Scientist: A tyrosine sits on a helix of the toxin ParE1 from Planktotalea frisia, in a site that mixes aromatic side chains with arginines and aspartates. Our binder for that site has 63 residues, mostly in two helices.

The target is: MSSFFVSDAASLRINEIYRCTRKTWGDPQARKYILGLFDLFDQLARRERPWRVIPAEFGVQGYFTQYEKHFLFWRKRKDGGISILSILAQNMDVANHLSSDAK

The starting binder is: MSKKKKKQLKEIEQVFSNFLNQVKLFKKSAKSGRVSPEDLEWFIIVIKYYFKKLFKLIKKLLQ

In silico complex, binder last:
């Protein structure tokens, strides 16, 4: 099992999640949420967490996994690792945001 | 060098590459003049995560 790579789009999404969570719930909770998210990336890179196939209607090939109030979208890499494509809140317009982030 | 050690070194290189991409994104924010205390706290979290991961991989290589 290889490590994970975080795309530029996903990196910006994670920073926004940190900012939002910090504003809503404070520093300790925001840090815990973000560190848990990175731990999930590691677990997925080792294939140690379940995942589902992105529904075809979203027009993006890959997989998704739920993390708390977010959906994590990712793809397998040829080197055996994974690429994190996006992380979107469950109330967001996934179809539009995912296709833009996955480019 | 053994096949196992070559794979472990490749993992270390990949983690370094991913970290450097995060540094590049942070530099982009800094050049725009929009580095807030929150951005610095974010970057500290990123640094701590990647260095902890690198140290674990290096320890593994020495076994």
């Amino acid at each position: 099992m290889s490590s994970f790579f975080v795309s530029d789009a996903a990196s910006l999404r994670i920073n926004e999640i940190y900012r939002c969570t910090r504003k809503t719930w404070g520093d300790p909770q925001a840090r815990k949420y973000i560190l848990g998210l990175f731990d999930l990336f590691d677990q997925l890179a080792r294939r140690e967490r379940p995942w589902r196939v992105i529904p075809a209607e979203f027009g993006v090939q890959g997989y998704f996994t739920q993390y708390e109030k977010h959906f994590l979208f990712w793809r397998k890499r040829k080197d055996g690792g994974i690429s994190i494509l996006s992380i979107l809140a469950q109330n967001m317009d996934v179809a539009n945001h995912l296709s833009s982030d996955a480019k | 060098m053994s096949k196992k050690k070559k794979k472990q070194l490749k993992e270390i290189e990949q983690v370094f590459s991913n970290f450097l991409n995060q540094v590049k994104l942070f530099k982009k924010s800094a050049k725009s003049g929009r580095v807030s205390p929150e951005d610095l706290e974010w970057f500290i979290i990123v640094i701590k995560y990647y260095f902890k991961k690198l140290f674990k991989l290096i320890k593994k290589l020495l076994q």

Colleague: That tyrosine is the target's Tyr18. The structures and binding effects here are computed, so treat them as plausible guesses, not measurements. Each mutant is compared with the reference, meaning the best design so far.

Scientist: With leucine in place of the binder's Tyr50, is it predicted to be less sticky toward the target?

Colleague: Yes, less sticky. Tyr50, on the second helix, only grazes the target's Phe4, Val6 and Phe38, yet with leucine the complex cannot be modelled reliably. The ring may cover that hydrophobic patch better than its light contacts suggest.

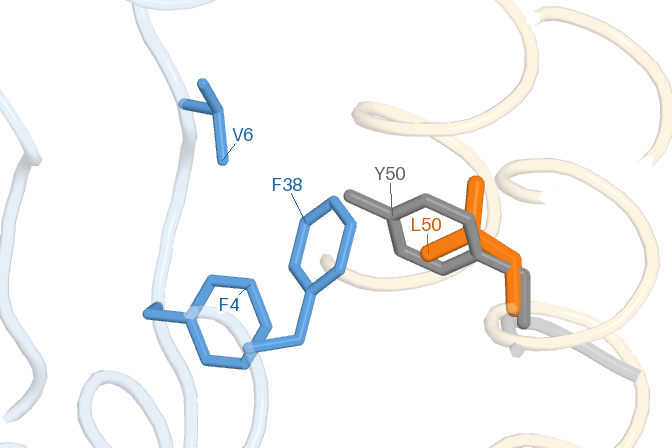
Leucine in place of Tyr50 near the target's Phe4, Val6 and Phe38, with the old side chain gray, the new one orange and target residues blue. Throughout, dashed lines are the polar contacts of just the one model drawn; the text counts only contacts that most of the models share.

Scientist: Does arginine in place of Lys53 impair binding?

Colleague: No, predicted binding is left intact. Lys53, farther along that helix, forms a salt bridge with the target's Asp42. Arginine only brushes that aspartate, while the binder's Glu11 gains contact with the target's Met1. With no net gain, lysine stays.

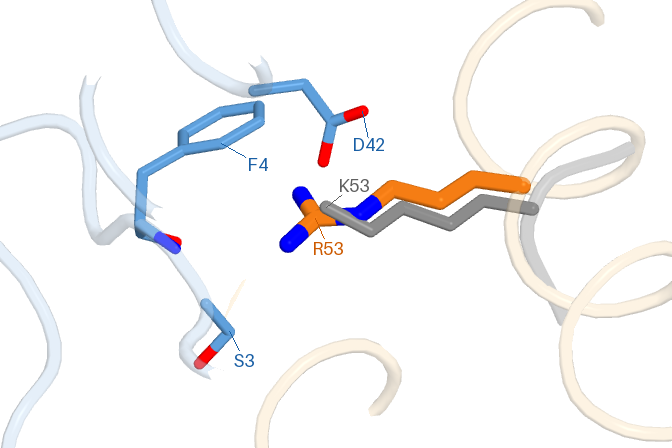
Arginine in place of Lys53, with the target's Ser3, Phe4 and Asp42.

Scientist: What is your best estimate for phenylalanine in place of Tyr49?

Colleague: It preserves binding, by this estimate. Both rings rest against the target's Phe4 and Phe38, but only tyrosine hydrogen-bonds to its Asp42. I infer that the ring matters more than the hydroxyl. The reference is unchanged.

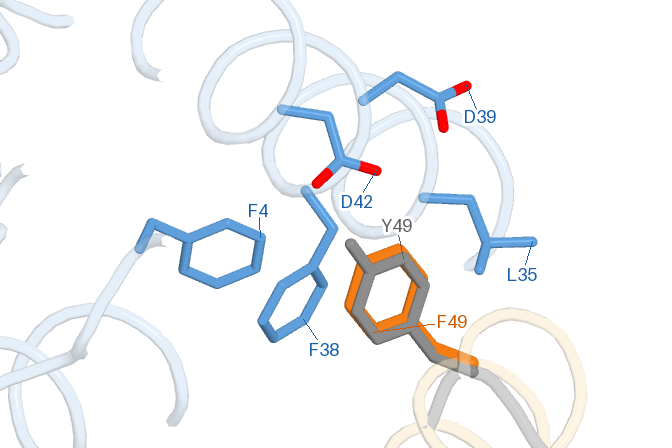
Phenylalanine in place of Tyr49, with the target's Phe4, Phe38 and Asp42.

Scientist: Is the binder less sticky with tryptophan in place of Glu38?

Colleague: Yes, it is predicted to be. Glu38, early in the second helix, forms salt bridges with the target's Arg19 and Arg22. The mutant has no dependable placement, plausibly because a bulky neutral ring cannot balance those positive charges.

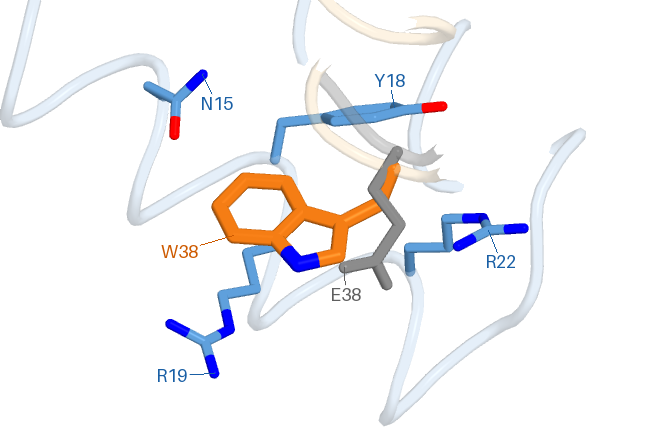
Tryptophan in place of Glu38, with the target's Tyr18, Arg19 and Arg22.

Scientist: Does tryptophan in place of Glu41 impair binding?

Colleague: Yes, predicted binding is impaired. Glu41, a turn farther on, pairs with the target's Arg22 but also lies near its like-charged Asp27. With tryptophan, the arrangement of the complex becomes uncertain. I suspect the ring is too large for this polar spot.

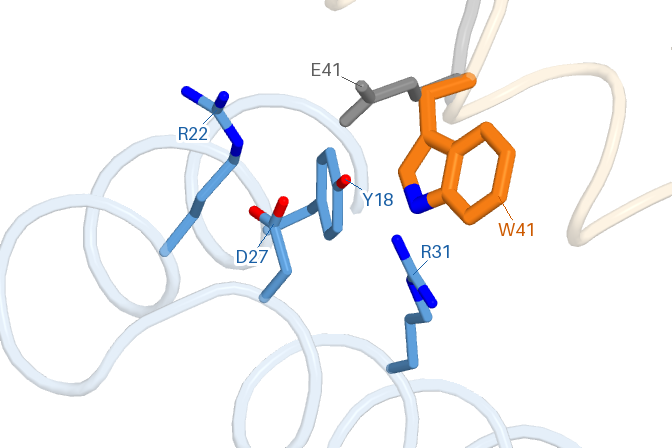
Tryptophan in place of Glu41, with the target's Tyr18, Arg22 and Asp27.

Scientist: Would glutamate in place of Asn21 strengthen, weaken or preserve binding?

Colleague: Weaken it, by this estimate. Asn21, on the first helix, hydrogen-bonds to the target's Asp8. The mutant yields no trustworthy complex, probably because glutamate brings a negative charge up against another.

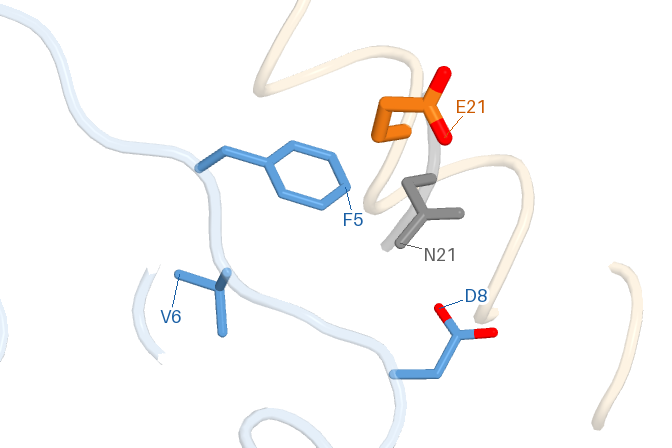
Glutamate in place of Asn21, with the target's Phe5, Val6 and Asp8.

Scientist: Does histidine in place of Gln14 make the binder less sticky?

Colleague: No, it is predicted to be about equally sticky. Gln14, on the first helix, hydrogen-bonds to the target's Asp79, whereas histidine leans on its Ser3. The binder's Lys48 also comes near the target's like-charged Arg31. These changes seem to even out, so the edit is not kept.

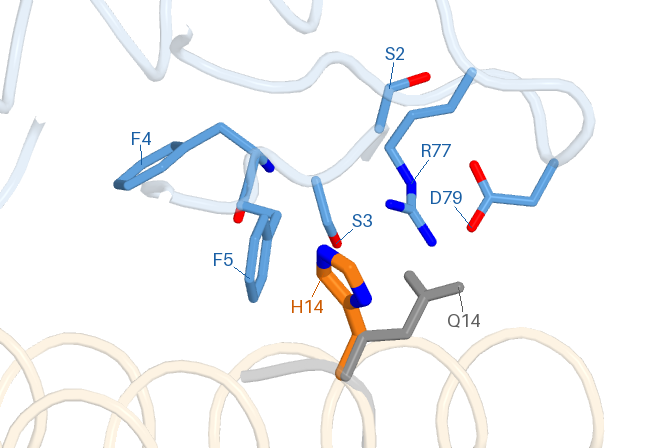
Histidine in place of Gln14, with the target's Ser3, Phe5 and Asp79.

Scientist: Does lysine in place of Ile45 impair binding?

Colleague: Yes, in the prediction it does. Ile45, midway along the second helix, sits against the target's Tyr18 and Arg31. The lysine mutant cannot be placed with confidence. A charged group is presumably a poor substitute for that nonpolar packing.

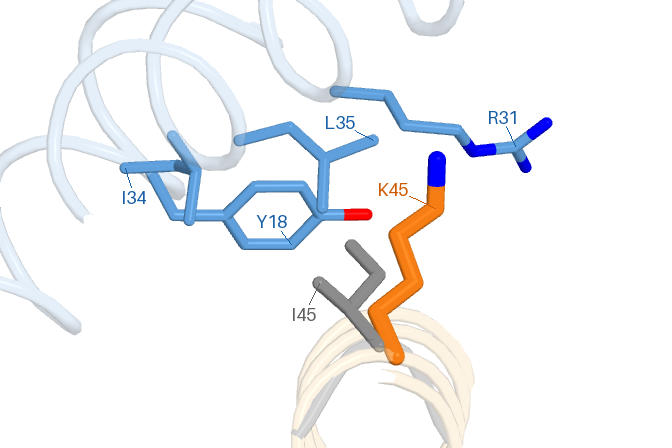
Lysine in place of Ile45, laid onto the earlier design's pose, with the target's Tyr18, Arg31, Ile34 and Leu35.

Scientist: What do you estimate for alanine in place of Ser36?

Colleague: Binding is preserved, by this estimate. Neither residue makes a lasting target contact from this loop between the helices. The binder's Glu11 picks up the target's Met1, but to no evident benefit, and serine stays.

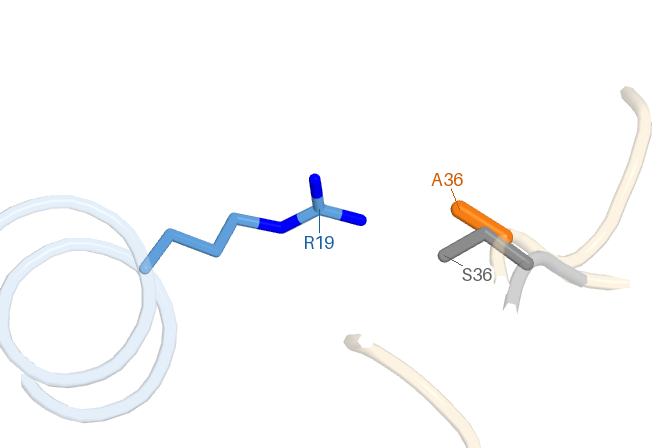
Alanine in place of Ser36, with the target's Arg19.

Scientist: With aspartate in place of Ile45, is the binder less sticky?

Colleague: Yes, it is predicted to be less sticky. Aspartate might in principle pair with the target's Arg31, but isoleucine's packing on that residue and Tyr18 gives way to an uncertain complex. Since either charge does worse, the position probably needs a hydrophobic side chain.

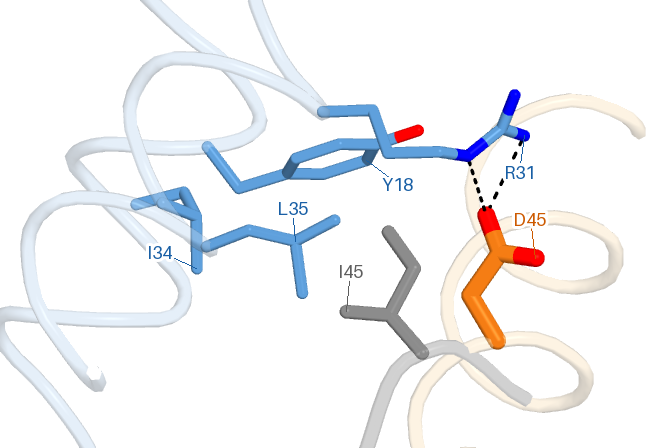
Aspartate in place of Ile45, with the target's Tyr18, Arg31, Ile34 and Leu35.

Scientist: Does arginine in place of Lys24 impair binding?

Colleague: No, it improves predicted binding. Lys24, on the first helix, has no persistent partner, while arginine forms a salt bridge with the target's Asp8. Its longer reach and broad guanidinium group likely make the difference. This mutant becomes the reference.

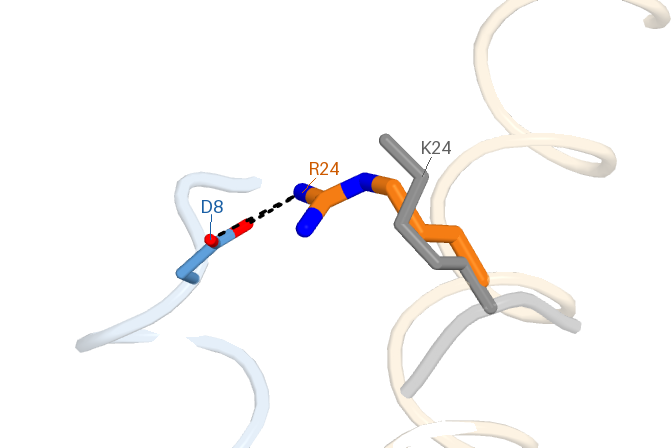
Arginine in place of Lys24, with the target's Asp8.

Scientist: Would threonine in place of the binder's Asp39 strengthen, weaken or preserve binding?

Colleague: Preserve it, by this estimate, although the binder shifts. Aspartate's salt bridge with the target's Arg19 is replaced by hydrogen bonding to its Asn15. The binder's Gln14, Ser17 and Asn18 gain contacts with the target's Ser2, Ser3 and Phe4, respectively. Its Gln14, Asn21 and Gln22 lose hydrogen bonds to the target's Ser3, Asp8 and Ser11. That looks like an even trade, and aspartate stays.

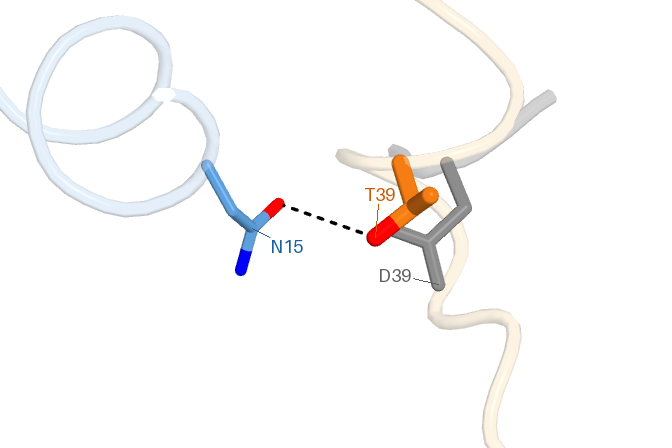
Threonine in place of Asp39, with the old binder laid onto the new pose and the target's Asn15 drawn.

Scientist: Is the binder less sticky with glutamine in place of Glu41?

Colleague: No, about equally sticky in the prediction. Glutamine gives up the salt bridge with the target's Arg22 and only skims its Tyr18 and Asp27. Relief from repulsion by Asp27 may offset the loss, which would make size the likelier problem with tryptophan. The reference keeps glutamate.

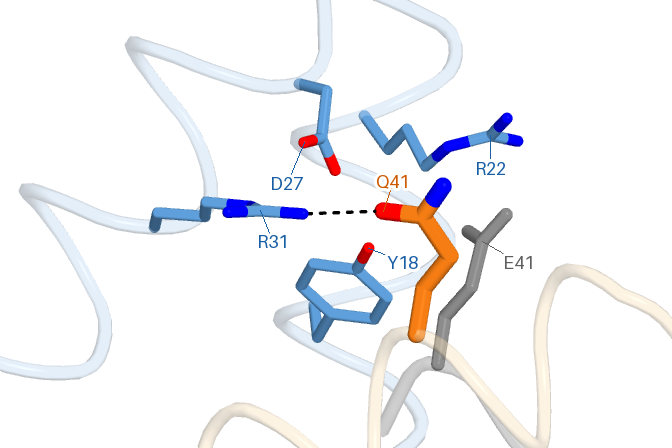
Glutamine in place of Glu41, with the target's Tyr18, Arg22 and Asp27.

Scientist: Does tyrosine in place of Asn18 impair binding?

Colleague: Yes, predicted binding is severely impaired. Asn18, on the first helix, hydrogen-bonds to the backbone of the target's Phe4 and lies against Phe5. The mutant has no credible docked arrangement. A small amide suits the exposed edge of a strand, where a large ring probably can neither fit nor make the same bond.

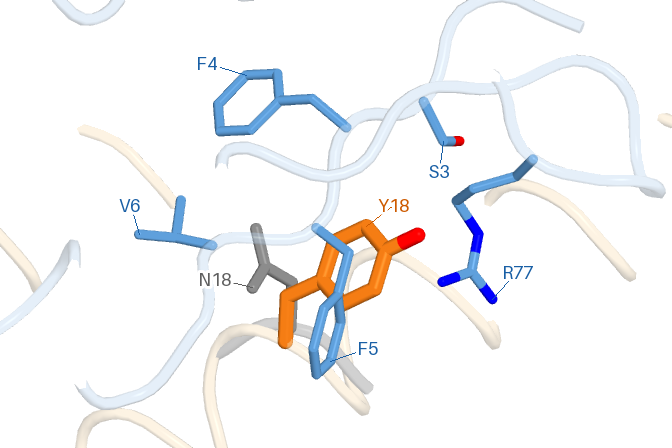
Tyrosine in place of Asn18, with the target's Phe4, Phe5 and Val6.

Scientist: What is your best estimate for isoleucine in place of Gln14?

Colleague: It strengthens binding greatly, by this estimate. In the current reference, glutamine touches and hydrogen-bonds to the target's Ser3. Isoleucine packs against both Ser3 and Phe5. Reaching that ring with a nonpolar side chain, a contact histidine does not make, probably explains the gain.

Elsewhere, the binder's Glu38 settles against the target's Arg22, its Lys10 nears the like-charged Arg77, and its Asn21 loses the bond to Asp8. This mutant is the new reference.

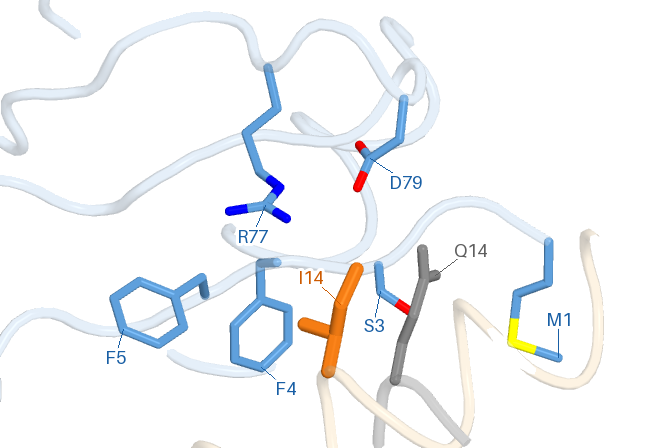
Isoleucine in place of Gln14, with the target's Ser3, Phe5 and Arg77.

Scientist: Does phenylalanine in place of Leu57 make the binder less sticky?

Colleague: No, it is expected to be about as sticky. Leu57, late in the second helix, touches the target's Met1, while phenylalanine has no consistent contact. That peripheral interaction seems to matter little, and leucine stays.

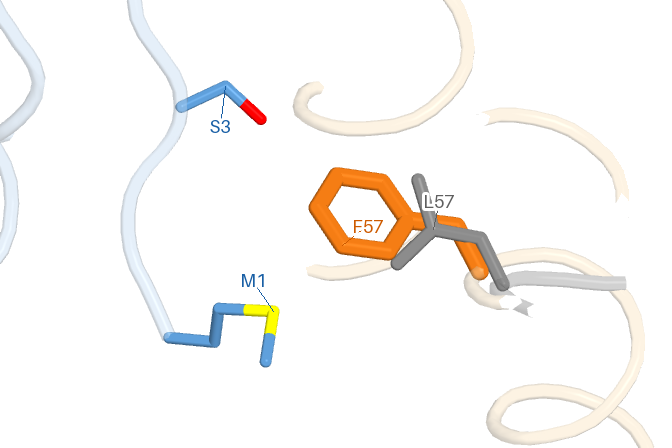
Phenylalanine in place of Leu57, with the target's Met1 and Ser3.

Scientist: Does phenylalanine in place of Trp42 impair binding?

Colleague: No, it improves predicted binding. From the second helix, either ring nestles against the target's Ile14, Asn15, Tyr18 and Ile34. The binder's Ile45 now also reaches the target's Leu35, while its Gln22 loses the hydrogen bond to Ser11. Perhaps the smaller ring lets the helices seat better, though the contacts don't settle it. The edit joins the reference.

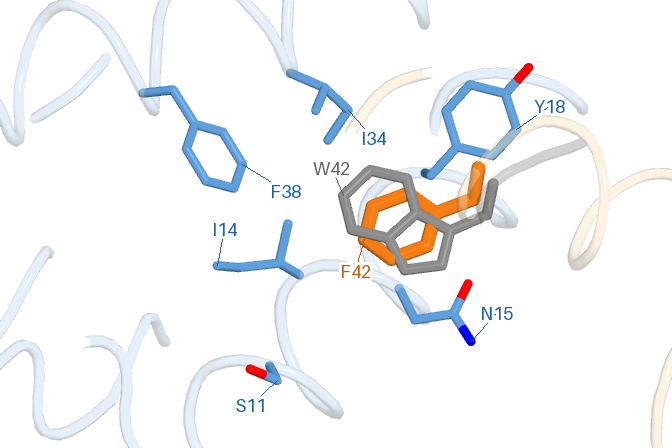
Phenylalanine in place of Trp42, with the target's Ile14, Asn15, Tyr18 and Ile34.

Scientist: Would glutamate in place of Gln22 strengthen, weaken or preserve binding?

Colleague: Preserve it, by this estimate. Gln22, on the first helix, now scarcely meets the target's Ser11, and glutamate restores a hydrogen bond there. That bond may be worth little more than one to water. The edit is not kept.

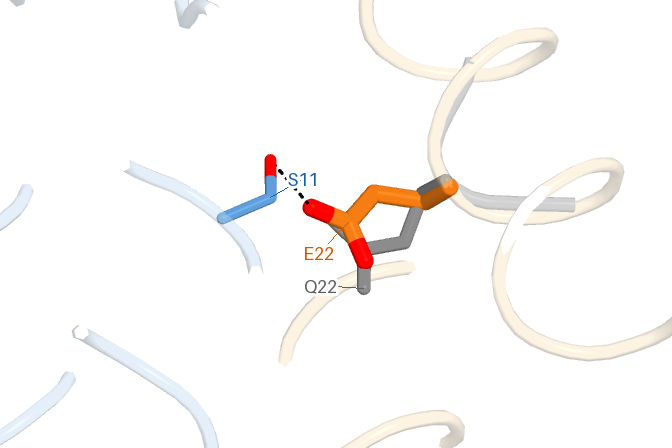
Glutamate in place of Gln22, with the target's Ser11.

Scientist: Which design comes out best overall?

Colleague: The one with isoleucine in place of Gln14, arginine in place of Lys24 and phenylalanine in place of Trp42. It is predicted to bind far better than the start, and its interface is modelled with confidence.

Its sequence is: MSKKKKKQLKEIEIVFSNFLNQVRLFKKSAKSGRVSPEDLEFFIIVIKYYFKKLFKLIKKLLQ

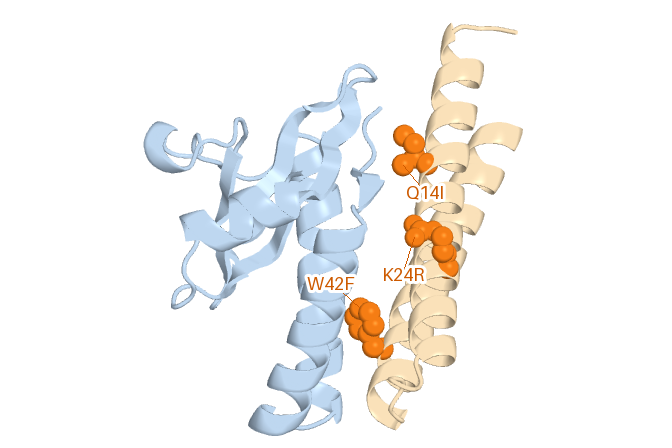
The whole final complex, with the target pale blue, the binder pale orange and the side chains that differ from the start as orange spheres.

Scientist: So what does this target want from a binder?

Colleague: On the binder's first helix, the predictions favor isoleucine at 14 against the target's Phe5, a small amide at 18 for the strand's backbone, and arginine at 24 to meet Asp8.

On the second helix, they favor phenylalanine at 42 and hydrophobic isoleucine at 45, both beside the target's Tyr18. Aromatic rings at 49 and 50 suit its Phe4 and Phe38, and glutamate at 38 suits its arginine-bearing edge. Binder positions 22, 36, 39, 53 and 57 tolerate the alternatives tried, and 41 accepts glutamine.

The predictions argue against large rings at binder positions 18, 38 and 41, either charge at 45, leucine at 50, and a negative charge at 21 facing the target's Asp8.